The target is a head decoration protein from Lysinibacillus, or possibly one domain of it.

Target sequence: MKLNEQVGSYEPNNLVYDTAFPIQAGSAKLKGGQGLLLQGTIIGKNSEGEYLVASSTATTPIIADVILADDVDTGSEPGKSVFAETYISGSFNSDALLTDGTDKVSVHYDVLRTKGIYLKASI

The binder is a nanobody, with this starting sequence: EVQLVESGGGLVQPGRSLTLSCAASGSISSGYLMGWYRQAPGKQRELVAAIQDGIRRYADSVKGRFTISRDNAKNSIYLQMNSLRPEDTALYYCARTDWGETGKEYWGQGTQVTVSS

Structure prediction before any mutation:
């Protein structure tokens, strides 16, 4: 029976808005040396195919592509990249997403929508 | 450049409390990841607690006992440590990650916490 499991699973998953729209997972090679990245960070790839935190204001902008699905420690060494699970589509709570520290999440709405990633405010 | 200075460490008995402080030079935006890490002798540095915007993370071993907080006006983060145990003995570091094309981490010098006797 599942009562025990449901009690144990009532931890809120603020990241996913709802499950009416299927979430699709993918994998991304994170560039090393970015330190700890938290679940829900908006990431995009550079010209080398490695993923960085998305940033509209960086010298070379990093266009939002996917959502990081887990907390990942990328370490301090740029040459030691790390593979991580991502969400490549679905509906996500915009209040639970994280950026480069200076972008607002809304800067990335339109790009992410073209990829099947829909951002919605928490109720 | 950002400099981080930890304080508040010391020797305490099991079951007691300490508050660690980390003061940063310059402004701290709530959007940057700030965190407390610890390293015990012979062990790898491990995450203790992290804060970014309104999102907080804790290592399983400290959930319910430790609380991370941030005061942007004082450019500081804090770690309230309650119900201290001997296994919490470690050098505690404050860290900040600034993302960009290469990412940059800033680390303090560390403050020792010893839980003994």

The site lies mostly on target loops, where Leu36, Leu37, Leu38 and Leu98 offer nonpolar surface alongside polar Gln34 and acidic Asp71 and Asp100. Numbering runs sequentially along each chain, and residues are the binder's unless assigned to the target. All structures and binding changes here are computed predictions, not measurements.

## Variant 1

Problem: Weaker or stronger: the binder with leucine in place of Ile55 (CDR2) and isoleucine in place of Thr97 (CDR3)?

Solution: Weaker than the start, by prediction. Ile55 rests against target Ala96 and Leu98, while Thr97 grazes target Gln34. The variant has no reliable pose, so neither substitution can be singled out. The start remains the running best.

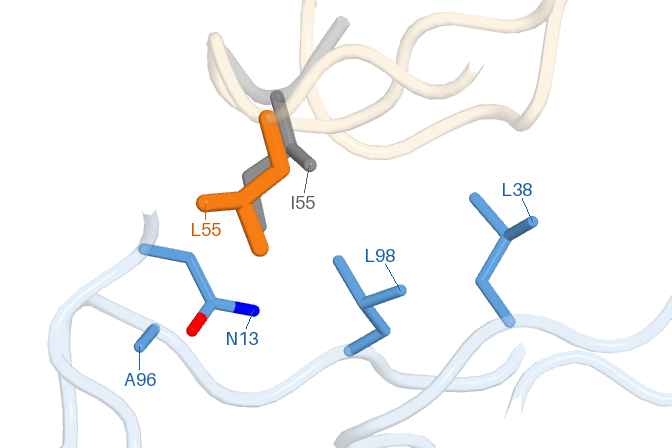
Leucine (orange) replaces Ile55 (gray), with target Leu38, Ala96 and Leu98 in blue. Here and below, any dashes link polar atoms that lie close in one sampled model; the text follows the consensus of the predictions, so the two can differ.

## Variant 2

Problem: With leucine in place of Trp99 (CDR3), is binding tightened or loosened?

Solution: Seemingly neither, as modelled. Leucine keeps tryptophan's contacts with target Leu37, Val53 and Asp100, but loses both the packing and the backbone hydrogen bond at target Gln34. Covering the shared patch may matter more than that bond. Trp99 stays.

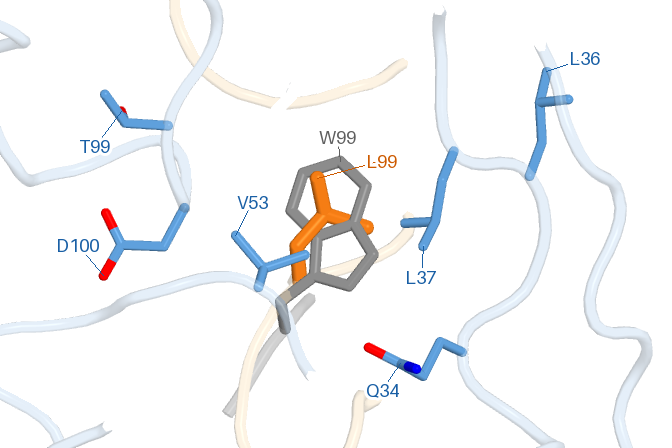
Leucine replaces Trp99, shown with target Gln34, Leu37, Val53 and Asp100.

## Variant 3

Problem: How is binding affected by phenylalanine in place of Leu33 (CDR1)?

Solution: Negatively, in the prediction. Leu33 nestles against target Leu36 and Leu38. Phenylalanine is also nonpolar, so its larger, rigid ring may be the difficulty, though no dependable structure shows this. Leu33 is kept.

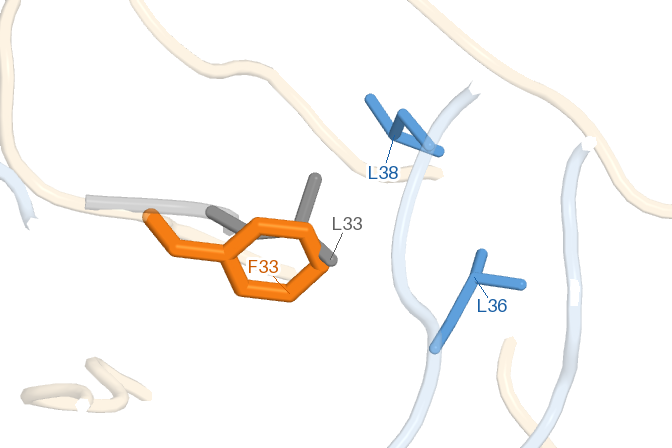
Phenylalanine replaces Leu33 beside target Leu36 and Leu38.

## Variant 4

Problem: True or false: methionine in place of Ala50 (CDR2) would cost the binder some binding.

Solution: True, predicted binding drops. Ala50 only brushes target Leu36. A long side chain might crowd this spot, but the variant's placement is uncertain. Alanine stays.

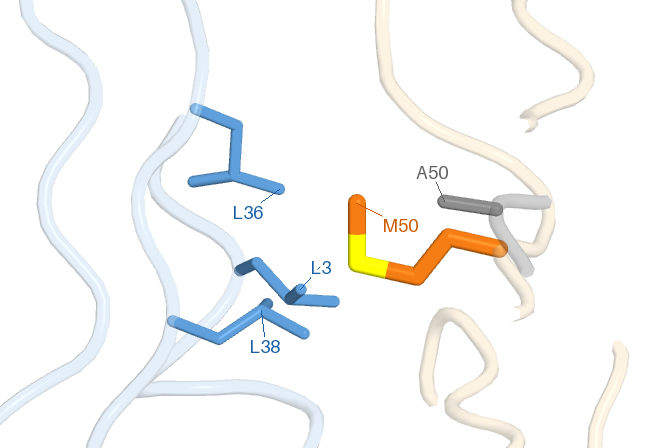
Methionine replaces Ala50, shown with target Leu36 and Leu38.

## Variant 5

Problem: Characterise the binding outcome of glutamine in place of Arg57 (CDR2) and lysine in place of Thr102 (CDR3).

Solution: Impaired binding is predicted. Arg57 lies against target Leu38 and forms a salt bridge with target Asp71, whereas Thr102 hardly meets target Gly33. Neutral glutamine cannot form that bridge, a plausible cost, though no trustworthy pose emerges and lysine may contribute. Neither is kept.

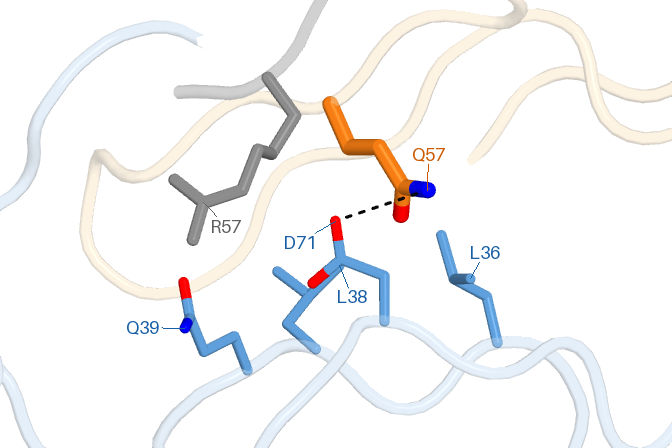
Glutamine replaces Arg57, shown with target Leu36, Leu38 and Asp71.

## Variant 6

Problem: Weaker or stronger: the binder with glycine in place of Ala50 and leucine in place of Gly100 (CDR3)?

Solution: Weaker, as computed. Ala50 and Gly100 make only glancing contact with target Leu36 and Leu52, respectively. With the new pose unresolved, the contacts do not explain the loss. Both substitutions are dropped.

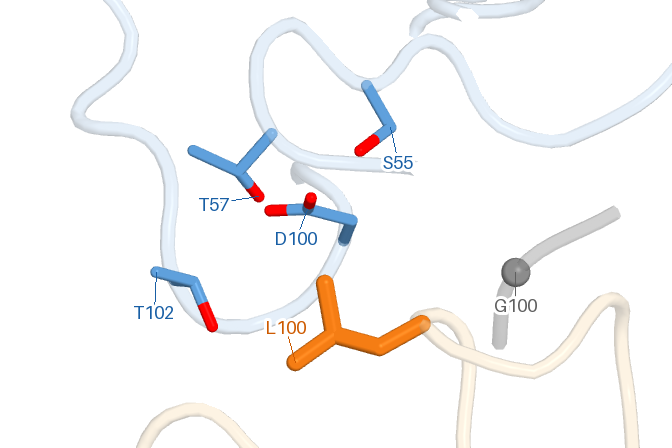
Leucine replaces Gly100, shown with target Ser55, Thr57 and Asp100.

## Variant 7

Problem: With glutamine in place of Gly31 (CDR1) and leucine in place of Gln52 (CDR2), is binding tightened or loosened?

Solution: Loosened, by the look of the prediction. Gly31 skims target Gly101, and Gln52 leans on target Leu98. Leucine might seem a natural partner for another leucine, but the variant cannot be placed reliably and the cause stays open. The running best is unchanged.

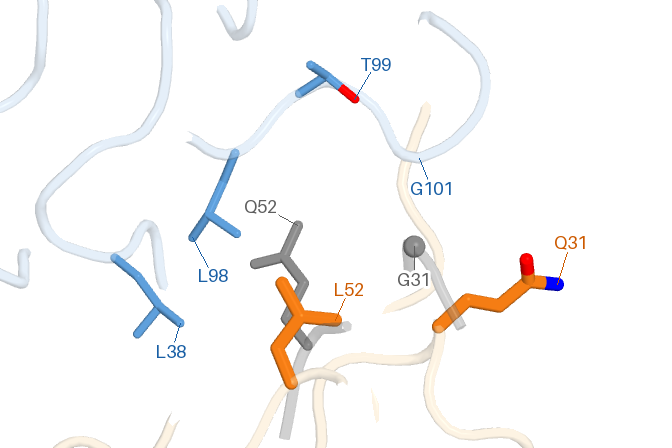
Leucine replaces Gln52 and glutamine replaces Gly31, shown with target Leu98 and Gly101.

## Variant 8

Problem: How is binding affected by methionine in place of Gly100 and phenylalanine in place of Glu105, both in CDR3?

Solution: Positively, and by a large predicted margin. Both old residues scarcely reach the target. Now Met100 meets target Thr57 and Ala58, and Phe105 lies against target Gln34, Gly35 and Ser76. A flat ring may suit the exposed backbone around glycine better than charged glutamate does.

The pose also shifts: Tyr32 gains a hydrogen bond to target Thr102, Ile55 reaches target Leu38, and Arg57 moves from target Leu38 to Leu36. Credit cannot be divided here, and both substitutions enter the new running best.

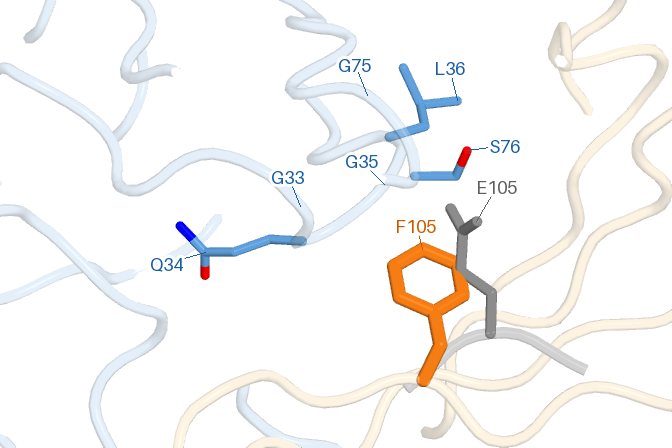
Phenylalanine replaces Glu105 beside target Gln34, Gly35 and Ser76.

## Variant 9

Problem: True or false: alanine in place of Gln52 and glutamate in place of Gly103 (CDR3) would cost some binding.

Solution: True, and the predicted loss is large. In the running best, Gln52 touches target Leu98 and hydrogen-bonds to the backbone of target Thr99, while Gly103 grazes target Gly33. Alanine's side chain cannot make that bond, and glutamate adds bulk and charge. Either could be responsible, and the pose is uncertain. Neither is kept.

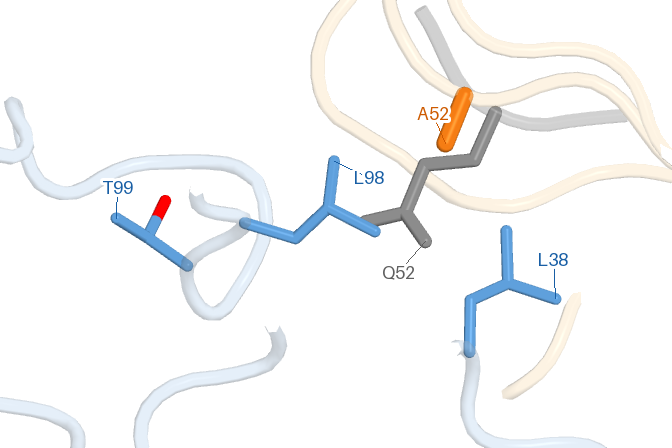
Alanine replaces Gln52, shown with target Leu38, Leu98 and Thr99.

## Variant 10

Problem: Characterise the binding outcome of asparagine in place of both Gly31 and Arg57.

Solution: Greatly impaired binding is predicted. Gly31 lightly touches target Thr99 and Gly101, while Arg57 contacts target Leu36 and pairs with target Asp71. Short, neutral asparagine may fail to reach that acid, though there is no reliable pose and position 31 could also matter. The running best stands.

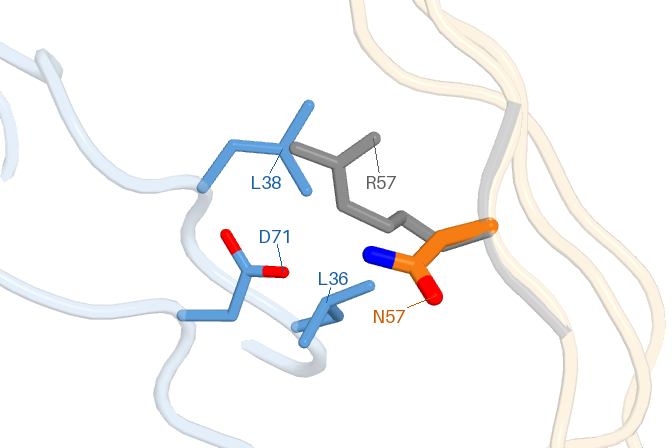
Asparagine replaces Arg57, with the variant laid onto the earlier pose beside target Leu36, Leu38 and Asp71.

## Variant 11

Problem: Weaker or stronger: the binder with histidine in place of Arg57 and tyrosine in place of Trp99?

Solution: Neither, by prediction. His57 trades the salt bridge for a hydrogen bond to target Asp71 and touches target Leu36 and Leu38. Tyr99 leaves target Gln34, but still covers target Leu37, Val53 and Asp100, and hydrogen-bonds to the backbone of target Leu36. The new contacts may offset the losses, which include Tyr32's hydrogen bond and framework Trp107's contact with target Ser76. Neither substitution is adopted.

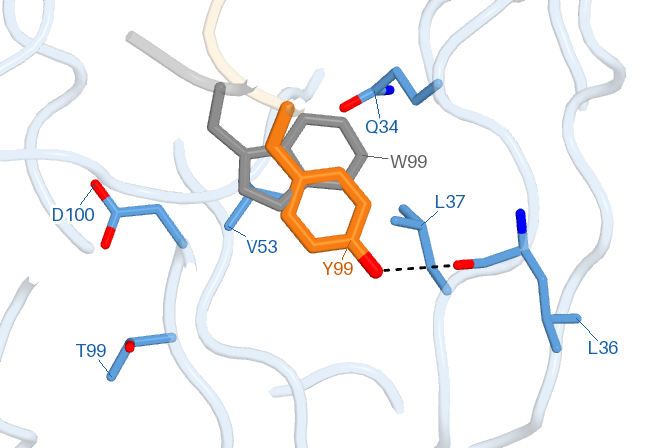
Tyrosine replaces Trp99 beside target Leu36, Leu37, Val53 and Asp100.

## Variant 12

Problem: With tyrosine in place of Phe105, is binding tightened or loosened?

Solution: Seemingly neither, as computed. The ring still covers target Gly35 and Ser76, though no longer Gln34. Thr102 gains target Pro78, while Tyr32, Arg57 and Trp107 each lose a contact. The added hydroxyl appears to offer no net benefit, and Phe105 stays.

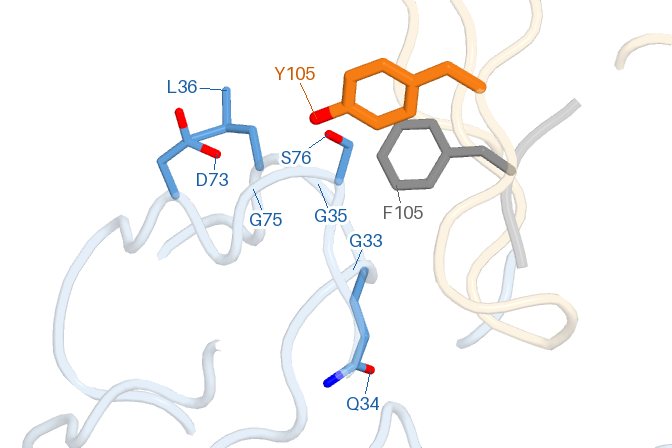
Tyrosine replaces Phe105 beside target Gln34, Gly35 and Ser76.

## Variant 13

Problem: How is binding affected by leucine in place of Ile55 and valine in place of Phe105?

Solution: Negatively, as modelled. Leu55 keeps target Leu98 but loses Leu38. Val105 merely brushes target Gly33 to Gly35 and misses Ser76. Trp107 also loses target Ser76, and Arg57 loses target Leu36. Thinner packing at either substituted position could explain the decline, and both are discarded.

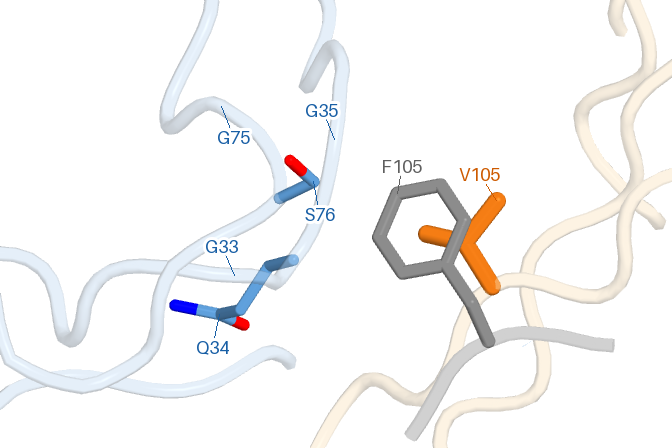
Valine replaces Phe105, shown with target Gln34, Gly35 and Ser76.

## Variant 14

Problem: True or false: threonine in place of Gly103 would cost some binding.

Solution: False; it gains predicted binding. Where glycine grazes target Gly33, threonine settles against target Gln34. A small polar side chain plausibly suits this polar neighbour, outweighing the loss of Tyr32's hydrogen bond and Arg57's contact with target Leu36. Thr103 joins the running best.

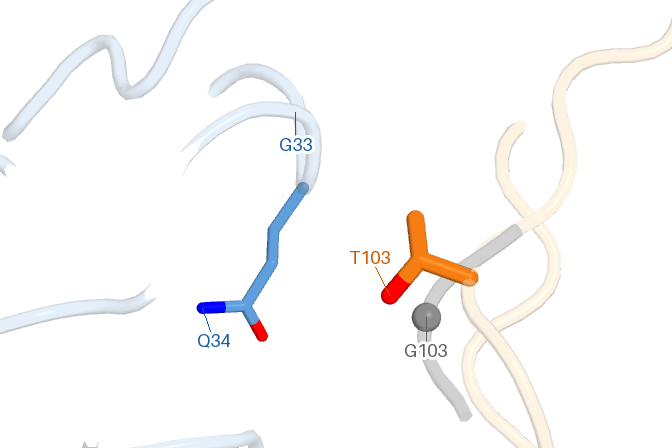
Threonine replaces Gly103 beside target Gly33 and Gln34.

## Variant 15

Problem: Characterise the binding outcome of histidine in place of Gly31 and isoleucine in place of Gln52.

Solution: Predicted binding is greatly impaired. His31 turns a faint contact with target Gly101 into packing and a backbone hydrogen bond. Ile52 keeps target Leu38 but exchanges Leu98 for Leu36. The pose shifts, with Arg57 and Thr103 gaining contacts and Leu33 losing target Leu38. Leaving target Leu98 may matter, but the contacts alone do not explain so large a fall. Neither substitution is kept.

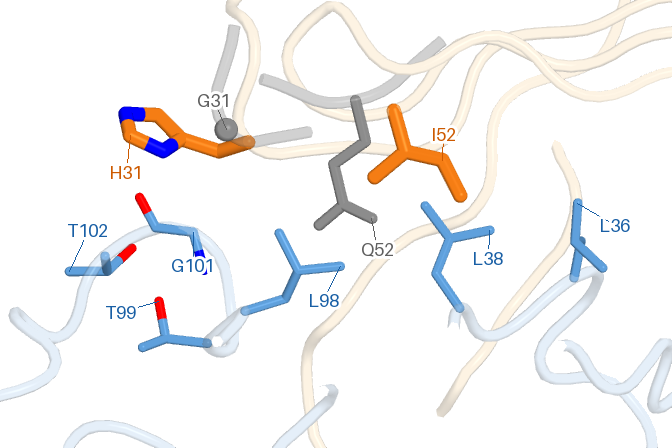
Isoleucine replaces Gln52 and histidine replaces Gly31, shown with target Leu36, Leu38, Leu98 and Gly101.

## Variant 16

Problem: Weaker or stronger: the binder with leucine in place of Arg57?

Solution: Far weaker, by prediction. Leucine can replace arginine's salt bridge to target Asp71 with neither a charge nor a hydrogen bond, and no convincing pose emerges. Alongside histidine's tolerance in variant 11, this suggests that the acid needs a polar partner able to reach it. Arg57 stays.

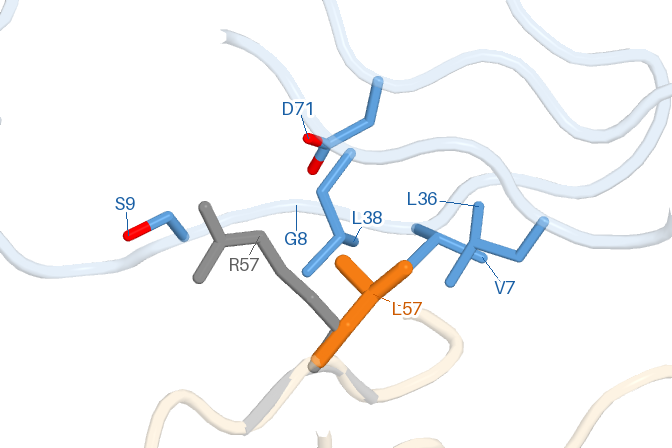
Leucine replaces Arg57, with the variant laid onto the earlier pose beside target Leu36, Leu38 and Asp71.

## Variant 17

Problem: With asparagine in place of Asp53 (CDR2) and glycine in place of Met100, is binding tightened or loosened?

Solution: Tightened, by the look of the prediction. Asn53 keeps aspartate's contact with target Leu98, and a neutral amide may sit more comfortably on that nonpolar side chain. Met100 by now only grazes target Ala58, so glycine, which brushes target Leu52 and Ala58, gives up little. Arg57 gains target Leu36 and Trp99 gains target Gln34, while Leu33 loses target Leu38 and Phe105 loses target Gln34. Neither substitution is tested alone, and both are carried forward.

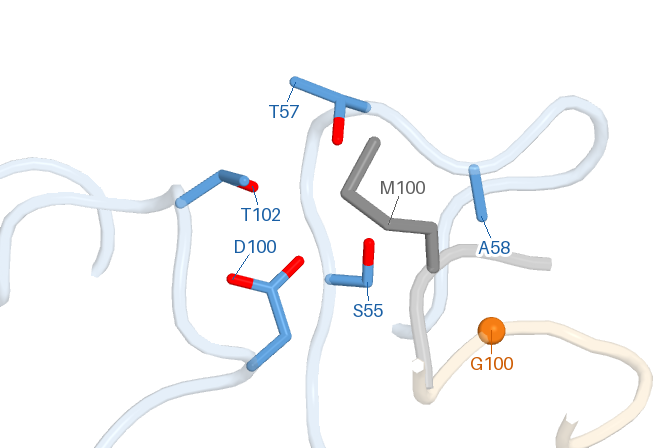
Glycine replaces Met100, shown with target Thr57 and Ala58.

## What the target wants

The overall best is variant 17: EVQLVESGGGLVQPGRSLTLSCAASGSISSGYLMGWYRQAPGKQRELVAAIQNGIRRYADSVKGRFTISRDNAKNSIYLQMNSLRPEDTALYYCARTDWGETTKFYWGQGTQVTVSS

It differs from the start by Asn53, Thr103 and Phe105, and is predicted to bind far better, with a confidently modelled interface.

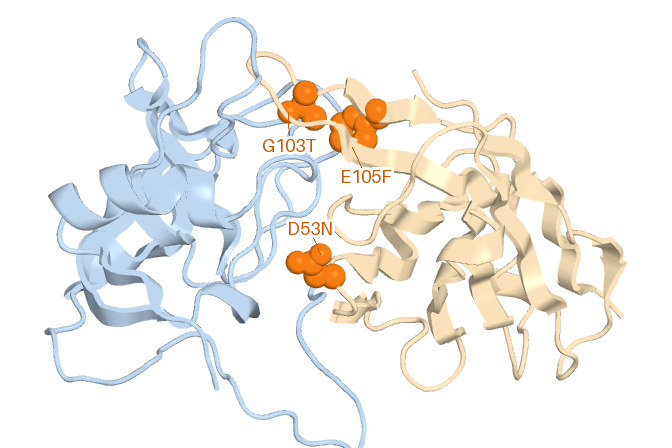
The final complex has the target in pale blue, the binder in pale orange and the side chains that differ from the start as orange spheres.

The predictions favor aliphatic side chains over the target's leucines: Leu33 and framework Leu47 on target Leu36, and Ile55 on target Leu38 and Leu98. Beside these, they favor neutral amides at 52 and 53 against target Leu98, and a partner at 57 for target Asp71, either arginine or possibly histidine.

In CDR3, they favor a sizeable hydrophobic residue at 99 over target Leu37 and Val53, threonine at 103 against target Gln34, and phenylalanine or tyrosine at 105 over target Gly35 and Ser76. Position 100 can do without a side chain.

The clearest things to avoid are leucine at 57, phenylalanine at 33 and methionine at 50. Replacing Gly31 or Gln52 also fares badly each time, though always alongside another substitution.